Tuning a minibinder against retinol binding protein 7

The starting design was an 86-residue minibinder, modelled with its first strand running along retinol binding protein 7.

Target sequence: MAKLMKPQKVIQQNGDVFTIRTISSLRNYAIEFTVGKEFDEETKGVDNQKLKSLVTWDNGRLVCVQIGEKKNRGWVHWLEGDDLHLELTCEDQICKQVFKKVQETS

Starting design: MELRFYPAKTEAFSTGNTPVLRIEDIPGSDLKRISLRDKDGRERVLEVPAEAAAFLQAFIEQSFVPPDDLIEAVLEAIEEALRESR

Backbone model:
């Protein structure tokens, strides 16, 4: 089995501007947004939906509401220590993910 | 500011609290366990290379499908990852 680069989630913040990027050898994608400012989003190659998205802060959590054809769509990112939590919702589906912070290595 | 993270755990649910898809570490191994539950309640358990599981975790982050479609998407993603490892 060939060794592939381990996928990473990279979050960059400059003031209210965020970039959230997923880097892998299979697929790279990123979104950029300003908290409080609506932006257009499209889930090409996934379920091919066009969205009007808005990210806000709520109790220290980064909350996104995604308005389009499907209802109850959005996500929430938050930190608990060195763990990054992500909860995604769409209609009656929920996905929960946990990521571990890359801490070491010099 | 920049923070970097590795995927660790994924659980996907349809209405209710029991996960229909779980991806998690196997202690002491570089394999990951993928557990799938279909609409009939039948479970399948796969142990795959961490790289293949990580691709699926990244794919799930980008997409969100109903449980039946999620099972098919999981199988397609695993096949694609294995094809790329040849």
């Amino acid at each position: 089995m060939a060794k592939l680069m381990k996928p990473q989630k990279v979050i960059q913040q400059n003031g209210d501007v965020f970039t959230i990027r997923t880097i892998s050898s299979l697929r790279n994608y990123a979104i950029e947004f300003t908290v409080g400012k609506e932006f257009d989003e499209e889930t090409k190659g996934v379920d091919n939906q066009k969205l009007k998205s808005l990210v806000t802060w709520d109790n220290g959590r980064l909350v996104c509401v995604q308005i389009g054809e499907k209802k109850n769509r959005g996500w929430v990112h938050w930190l608990e220590g060195d763990d990054l939590h992500l909860e995604l919702t769409c209609e009656d589906q929920i996905c929960k993910q946990v990521f571990k912070k890359v801490q070491e290595t010099s | 500011m920049e923070l970097r993270f590795y995927p660790a755990k994924t659980e996907a649910f349809s209405t209710g609290n029991t996960p229909v898809l779980r991806i998690e570490d196997i202690p002491g191994s570089d394999l990951k366990r993928i557990s799938l539950r279909d609409k009939d309640g039948r479970e399948r358990v796969l142990e795959v290379p961490a790289e293949a599981a990580a691709f699926l975790q990244a794919f799930i982050e980008q997409s969100f499908v109903p449980p039946d479609d999620l099972i098919e998407a999981v199988l397609e993603a695993i096949e694609e990852a294995l094809r790329e490892s040849r």

That strand made backbone hydrogen bonds with two stretches of the target, K9 to Q13 and D92 to V102. Binder F5 sat among target I11, L79, L84 and F99. The binder's first helix placed F55 against the target's S24 to L26 loop, and the binder loop after it reached target K9, V46 and Q93. All structures and binding effects here came from computation, with nothing measured. Each round was compared with the parent, meaning the best design up to then.

Round 1 tried L3→F + F5→H, which gave a poorer predicted binder. The new F3 leaned on target I11, while H5 hydrogen bonded to the backbone of target D82 but lost I11 and L79. A polar ring may have suited this greasy patch less well, though the two substitutions were not separated.

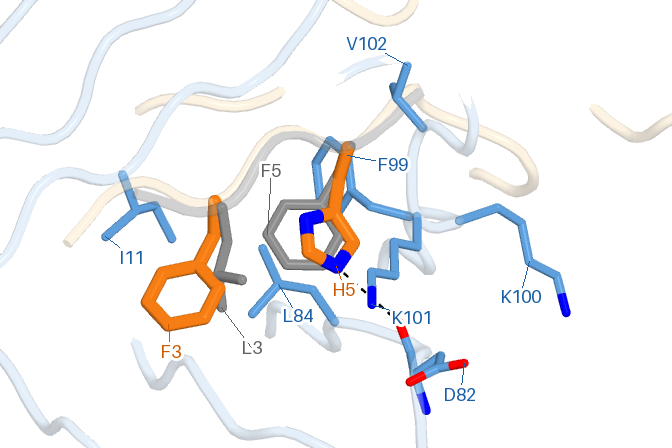
F5→H and L3→F near target I11, D82, L84 and F99, with old side chains gray, new ones orange and target residues blue, as in all close-ups. Here and below, any dashes link polar atoms that lie close in one sampled model; the text goes by what most predictions agree on, which may be fewer bonds.

In round 2, Y6→H + P67→Y was predicted to be neutral. Histidine kept the tyrosine's contacts with target K6, Q8 and V102 and added a hydrogen bond to the backbone of target P7. Y67 traded proline's contact with target Q93 for a backbone hydrogen bond. The extra polar contacts brought no net gain.

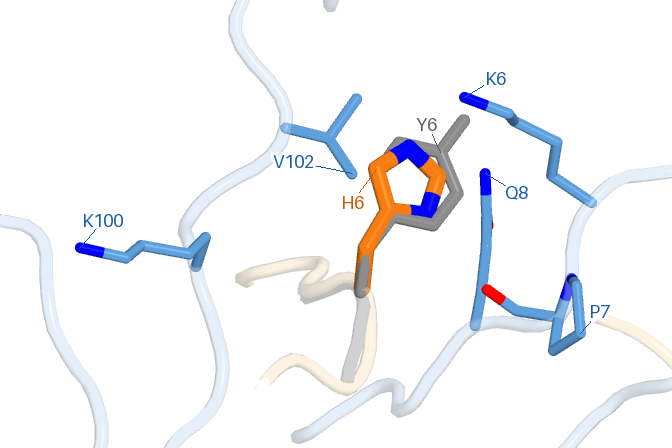
Y6→H beside target K6, P7, Q8, K100 and V102.

Round 3, E2→M + E61→D, left predicted binding about the same. M2 still lay against target V10 and Q12, without glutamate's hydrogen bond to Q12. The shorter D61 preserved the salt bridge to target K9 and the hydrogen bond to target T22, so the chemistry there changed little.

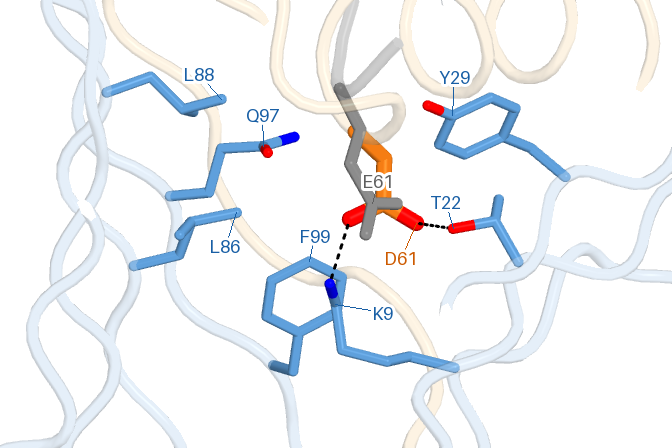
E61→D with target K9, T22, L86 and F99.

The predicted effect of A8→E + F55→H in round 4 was also neutral. E8 kept its backbone bond to target V98 but brought a negative charge near target D83. H55 retained only target L26 of the phenylalanine's partners, which suggested that the large hydrophobic ring was dispensable.

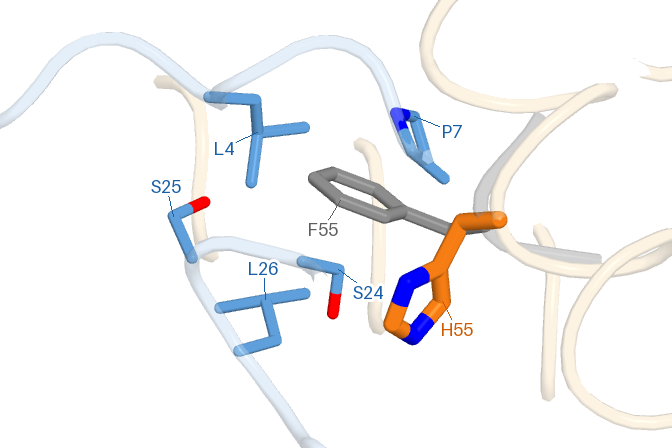
F55→H next to target P7, S24, S25 and L26.

Round 5 combined Y6→Q + P67→Y, with no clear predicted change. Q6 let go of target K6 and Q8 while keeping V102 and the backbone bond to K100, and Y67 again made a backbone bond to target Q93. Position 6 apparently did not need a ring.

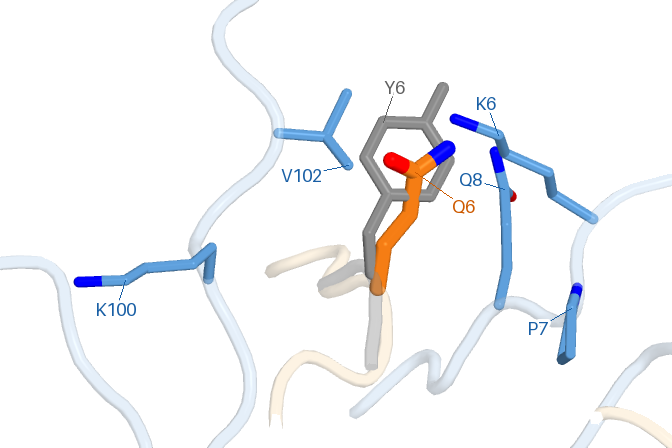
Y6→Q among target K6, Q8, K100 and V102.

L3→P + E11→N, in round 6, was predicted to be strongly deleterious. The complex could not be modelled reliably, so the new contacts were unknown. In the parent, L3 and E11 made backbone bonds to target I11 and K96, respectively. Proline lacks an amide hydrogen and fits strands badly, making it the likelier cause, but N11 could not be cleared.

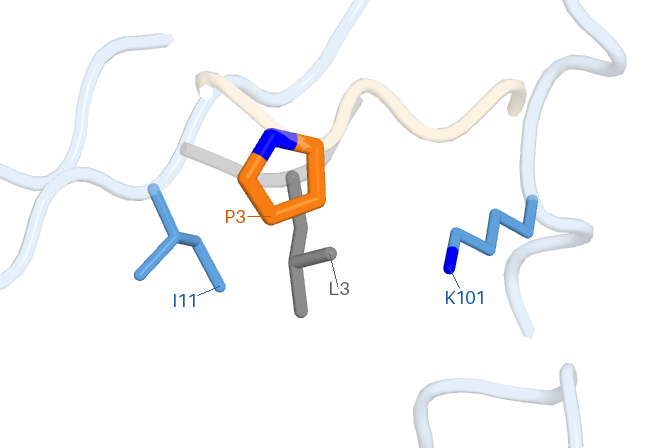
L3→P with target I11 and K101.

Round 7 introduced T10→D + F13→M, and the predicted effect was strongly negative. Again the binder's placement was too uncertain to read contacts from. The parent's T10 had hydrogen bonded to target Q97, and its F13 had rested on target I94 and K96. Aspartate's poor strand propensity or the missing ring could have been responsible.

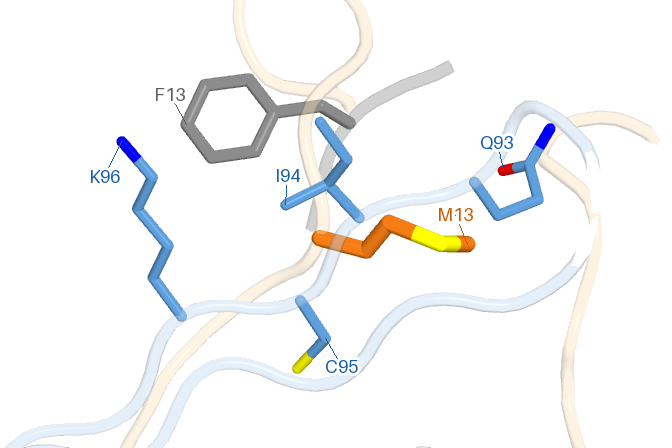
F13→M, with the variant laid onto the parent's pose, near target I94 and K96.

For round 8, F55→E + S63→T was predicted to be beneficial. Where phenylalanine had only rested against the target loop, E55 hydrogen bonded to target S24 and the backbone of S25 and L26. T63 touched target V46 as serine had. A carboxylate suits a loop offering hydroxyl and amide groups, and histidine had made no such bonds, so E55 was the more plausible contributor. Both substitutions were carried forward.

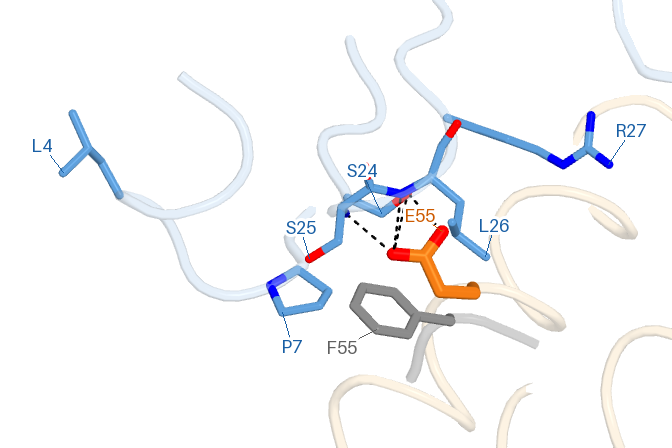
F55→E at the target loop containing S24, S25, L26 and R27.

Round 9 added E61→P + V65→Q and produced a better predicted binder. P61 gave up the salt bridge to target K9 and the hydrogen bond to T22, settling against target L88 and Q97 instead. Q65 grazed target K70, C90 and Q93, where valine had only grazed Q93. Proline may have stiffened the binder loop, and the salt bridge was evidently expendable. This became the parent.

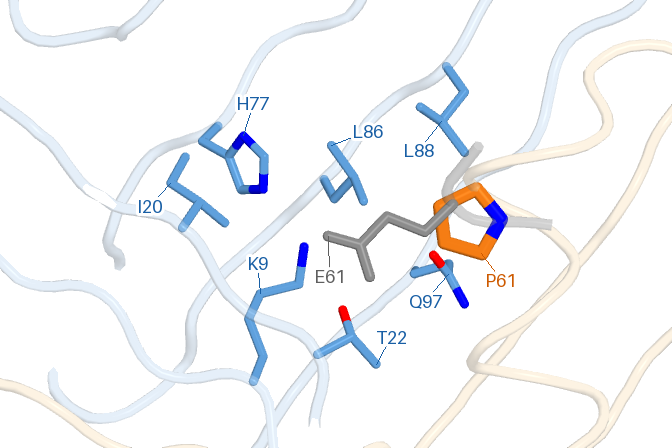
E61→P among target K9, T22, L86, L88 and Q97.

The predicted effect of T15→P + F59→V in round 10 was negative. P15 met target D92, where the parent's threonine had no stable contact. Binder F59 had lain against target R27, and the smaller valine touched L26 instead. Losing an aromatic ring beside an arginine could have mattered, as could valine's weak helix propensity.

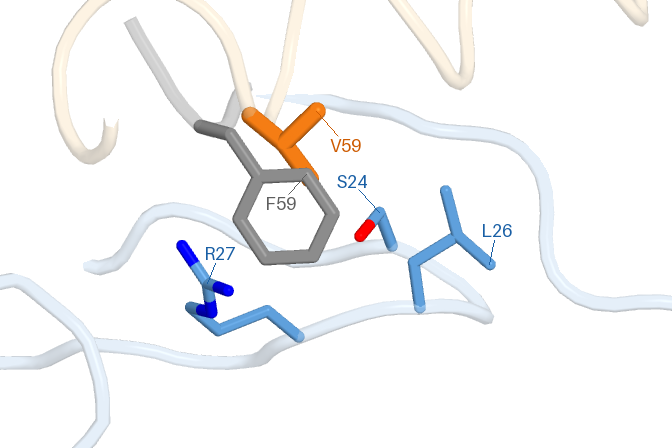
F59→V near target S24, L26 and R27.

In round 11, Y6→R + A58→M had a positive predicted effect. Alanine had scarcely reached target T22, whereas M58 contacted target P7, Q8, K9, T22 and F99, apparently filling unused space with its long, flexible side chain. R6 lay along target K100 and V102, leaving K6 and Q8. Earlier rounds that changed position 6 had been neutral, which pointed toward M58 without isolating it. Both entered the parent.

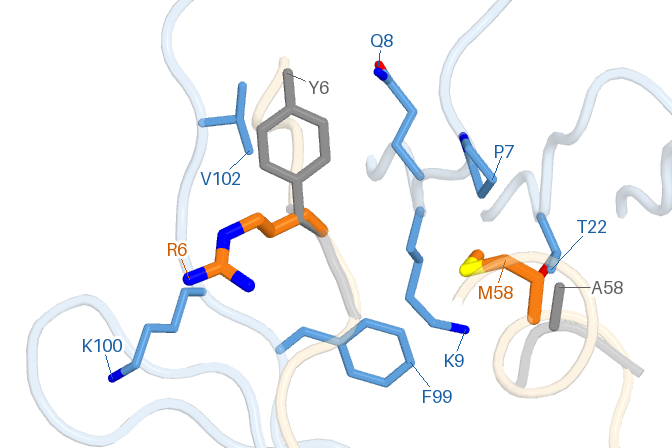
Y6→R and A58→M with target P7, Q8, K9, T22, F99, K100 and V102.

Round 12, E2→R + T15→P, was predicted to be neutral. R2 stayed against target V10 and Q12 but lost the hydrogen bond, as methionine had, so charge seemed unimportant there. P15 only brushed target D92, like the threonine it replaced. Its tolerance here made F59→V the likelier problem in round 10, although the parent had since changed.

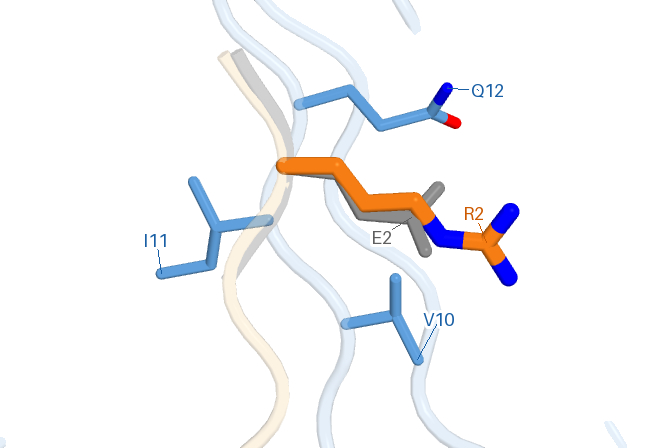
E2→R beside target V10, I11 and Q12.

With K9→G + Q62→L, round 13 yielded a much poorer predicted binder. In the parent, Q62 hydrogen bonded to target Q66, R73 and the backbone of G74. Leucine's side chain could make none of these bonds and sat against target Y29 and V46 instead. Binder G9 kept the backbone bond to target V98 but lost lysine's side-chain contact with it, and glycine may also have loosened the strand. Either change could have been costly.

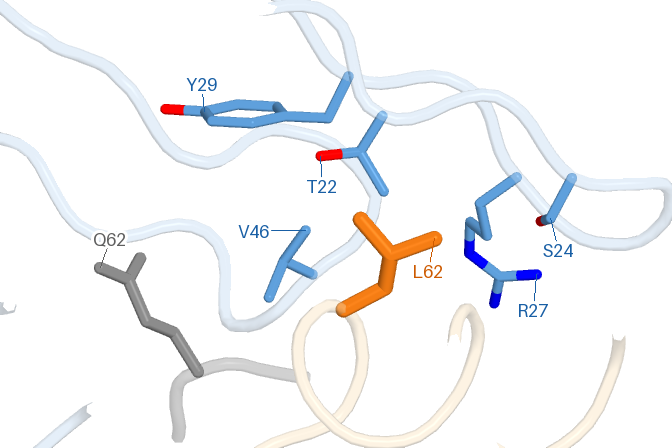
Q62→L, with the parent laid onto the new pose, near target R27, Y29 and V46.

F5→Y + P7→F in round 14 had a large negative predicted effect. Y5 kept most of its neighbours but lost target I11. Binder F7 gained contacts with target P7 and Q97, while the hydrogen bond between binder T10 and target Q97 disappeared. The hydroxyl may have fitted the hydrophobic patch poorly, or removing proline may have altered the strand's shape; the contacts did not settle it.

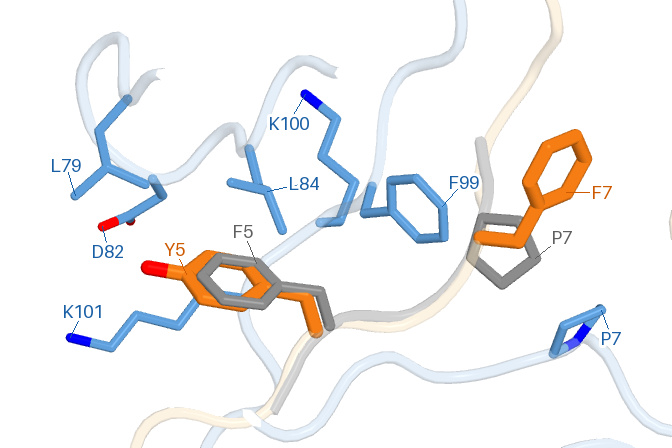
F5→Y and P7→F with target P7, L79, L84 and F99.

Round 15 tested M1→T + F13→T, predicted to be strongly deleterious. T1 made the same backbone bond to target Q13 as methionine. T13 kept its backbone bond to target I94 but no longer covered I94 and K96 with its side chain. That lost cover was the most visible explanation.

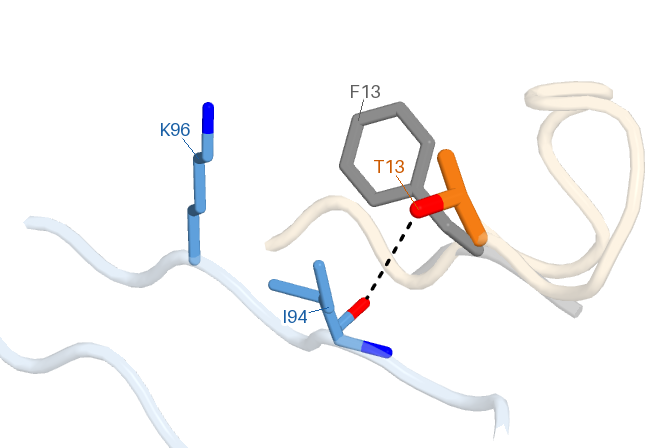
F13→T beside target I94 and K96.

Predicted binding was essentially unchanged by F5→L + Q65→K in round 16. L5 lost target I11 and L79 but stayed against L84 and F99 and added target K9. K65 made a backbone bond to target Q93, which glutamine had rested against. Histidine and tyrosine at position 5 had also lost I11, so their polarity, or the substitutions accompanying them, better explained those poorer predictions.

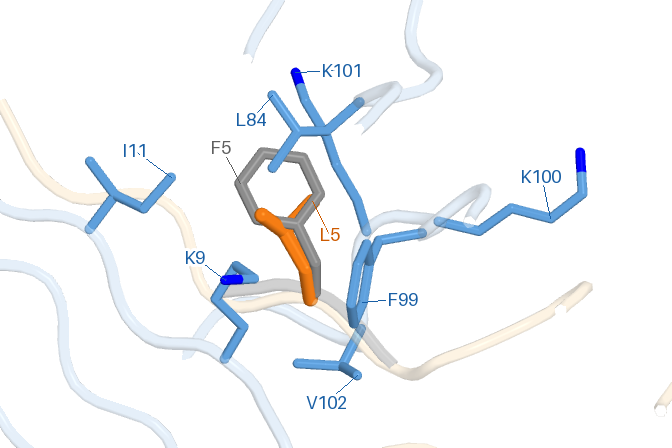
F5→L among target K9, I11, L84 and F99.

Round 17 paired R4→Y + F13→A, and the predicted effect was negative. Y4 lost arginine's hydrogen bond to target Q8 but lay against target V10 and V102. A13, like threonine before it, kept the backbone bond while uncovering target I94 and K96. The drop was smaller than in round 15, perhaps because Y4 or new hydrogen bonds between binder T15 and target D92 compensated.

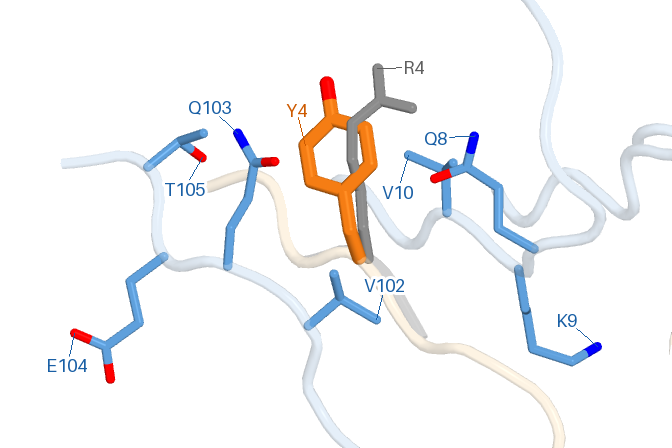
R4→Y near target Q8, V10 and V102.

The best design overall came from round 11 and carried Y6→R + F55→E + A58→M + E61→P + S63→T + V65→Q. It was a far better predicted binder than the start, with a confidently modelled interface.

Final design: MELRFRPAKTEAFSTGNTPVLRIEDIPGSDLKRISLRDKDGRERVLEVPAEAAAELQMFIPQTFQPPDDLIEAVLEAIEEALRESR

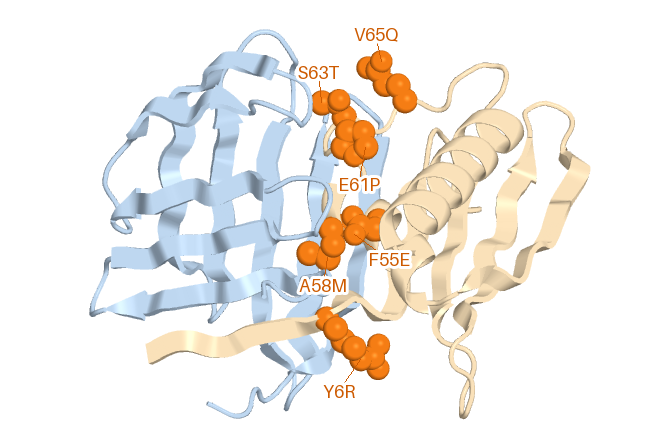
The whole final complex, with the target pale blue, the binder pale orange and side chains that differ from the start as orange spheres.

Taken together, the predictions favored an intact first strand, bonded through its backbone to the target and carrying a nonpolar residue at position 5, phenylalanine or leucine, against target L84 and F99. They also favored F13 over target I94 and K96, since every design that replaced it fared worse. Binder positions 2 and 6 accepted varied side chains.

Beyond the strand, the predictions favored glutamate at 55 for the target's S24 to L26 loop, a long hydrophobic residue at 58 between target P7, T22 and F99, an aromatic at 59 beside target R27, and a hydrogen-bonding glutamine at 62 facing target Q66 and R73. Proline at 61 accompanied a predicted gain, although it had no steady target contact in the final model. The changes to avoid were proline at 3, glycine at 9, aspartate at 10, polar rings at 5, phenylalanine at 7, small side chains at 13 or 59, and leucine at 62. Because substitutions always came in pairs, each of these preferences remained an inference.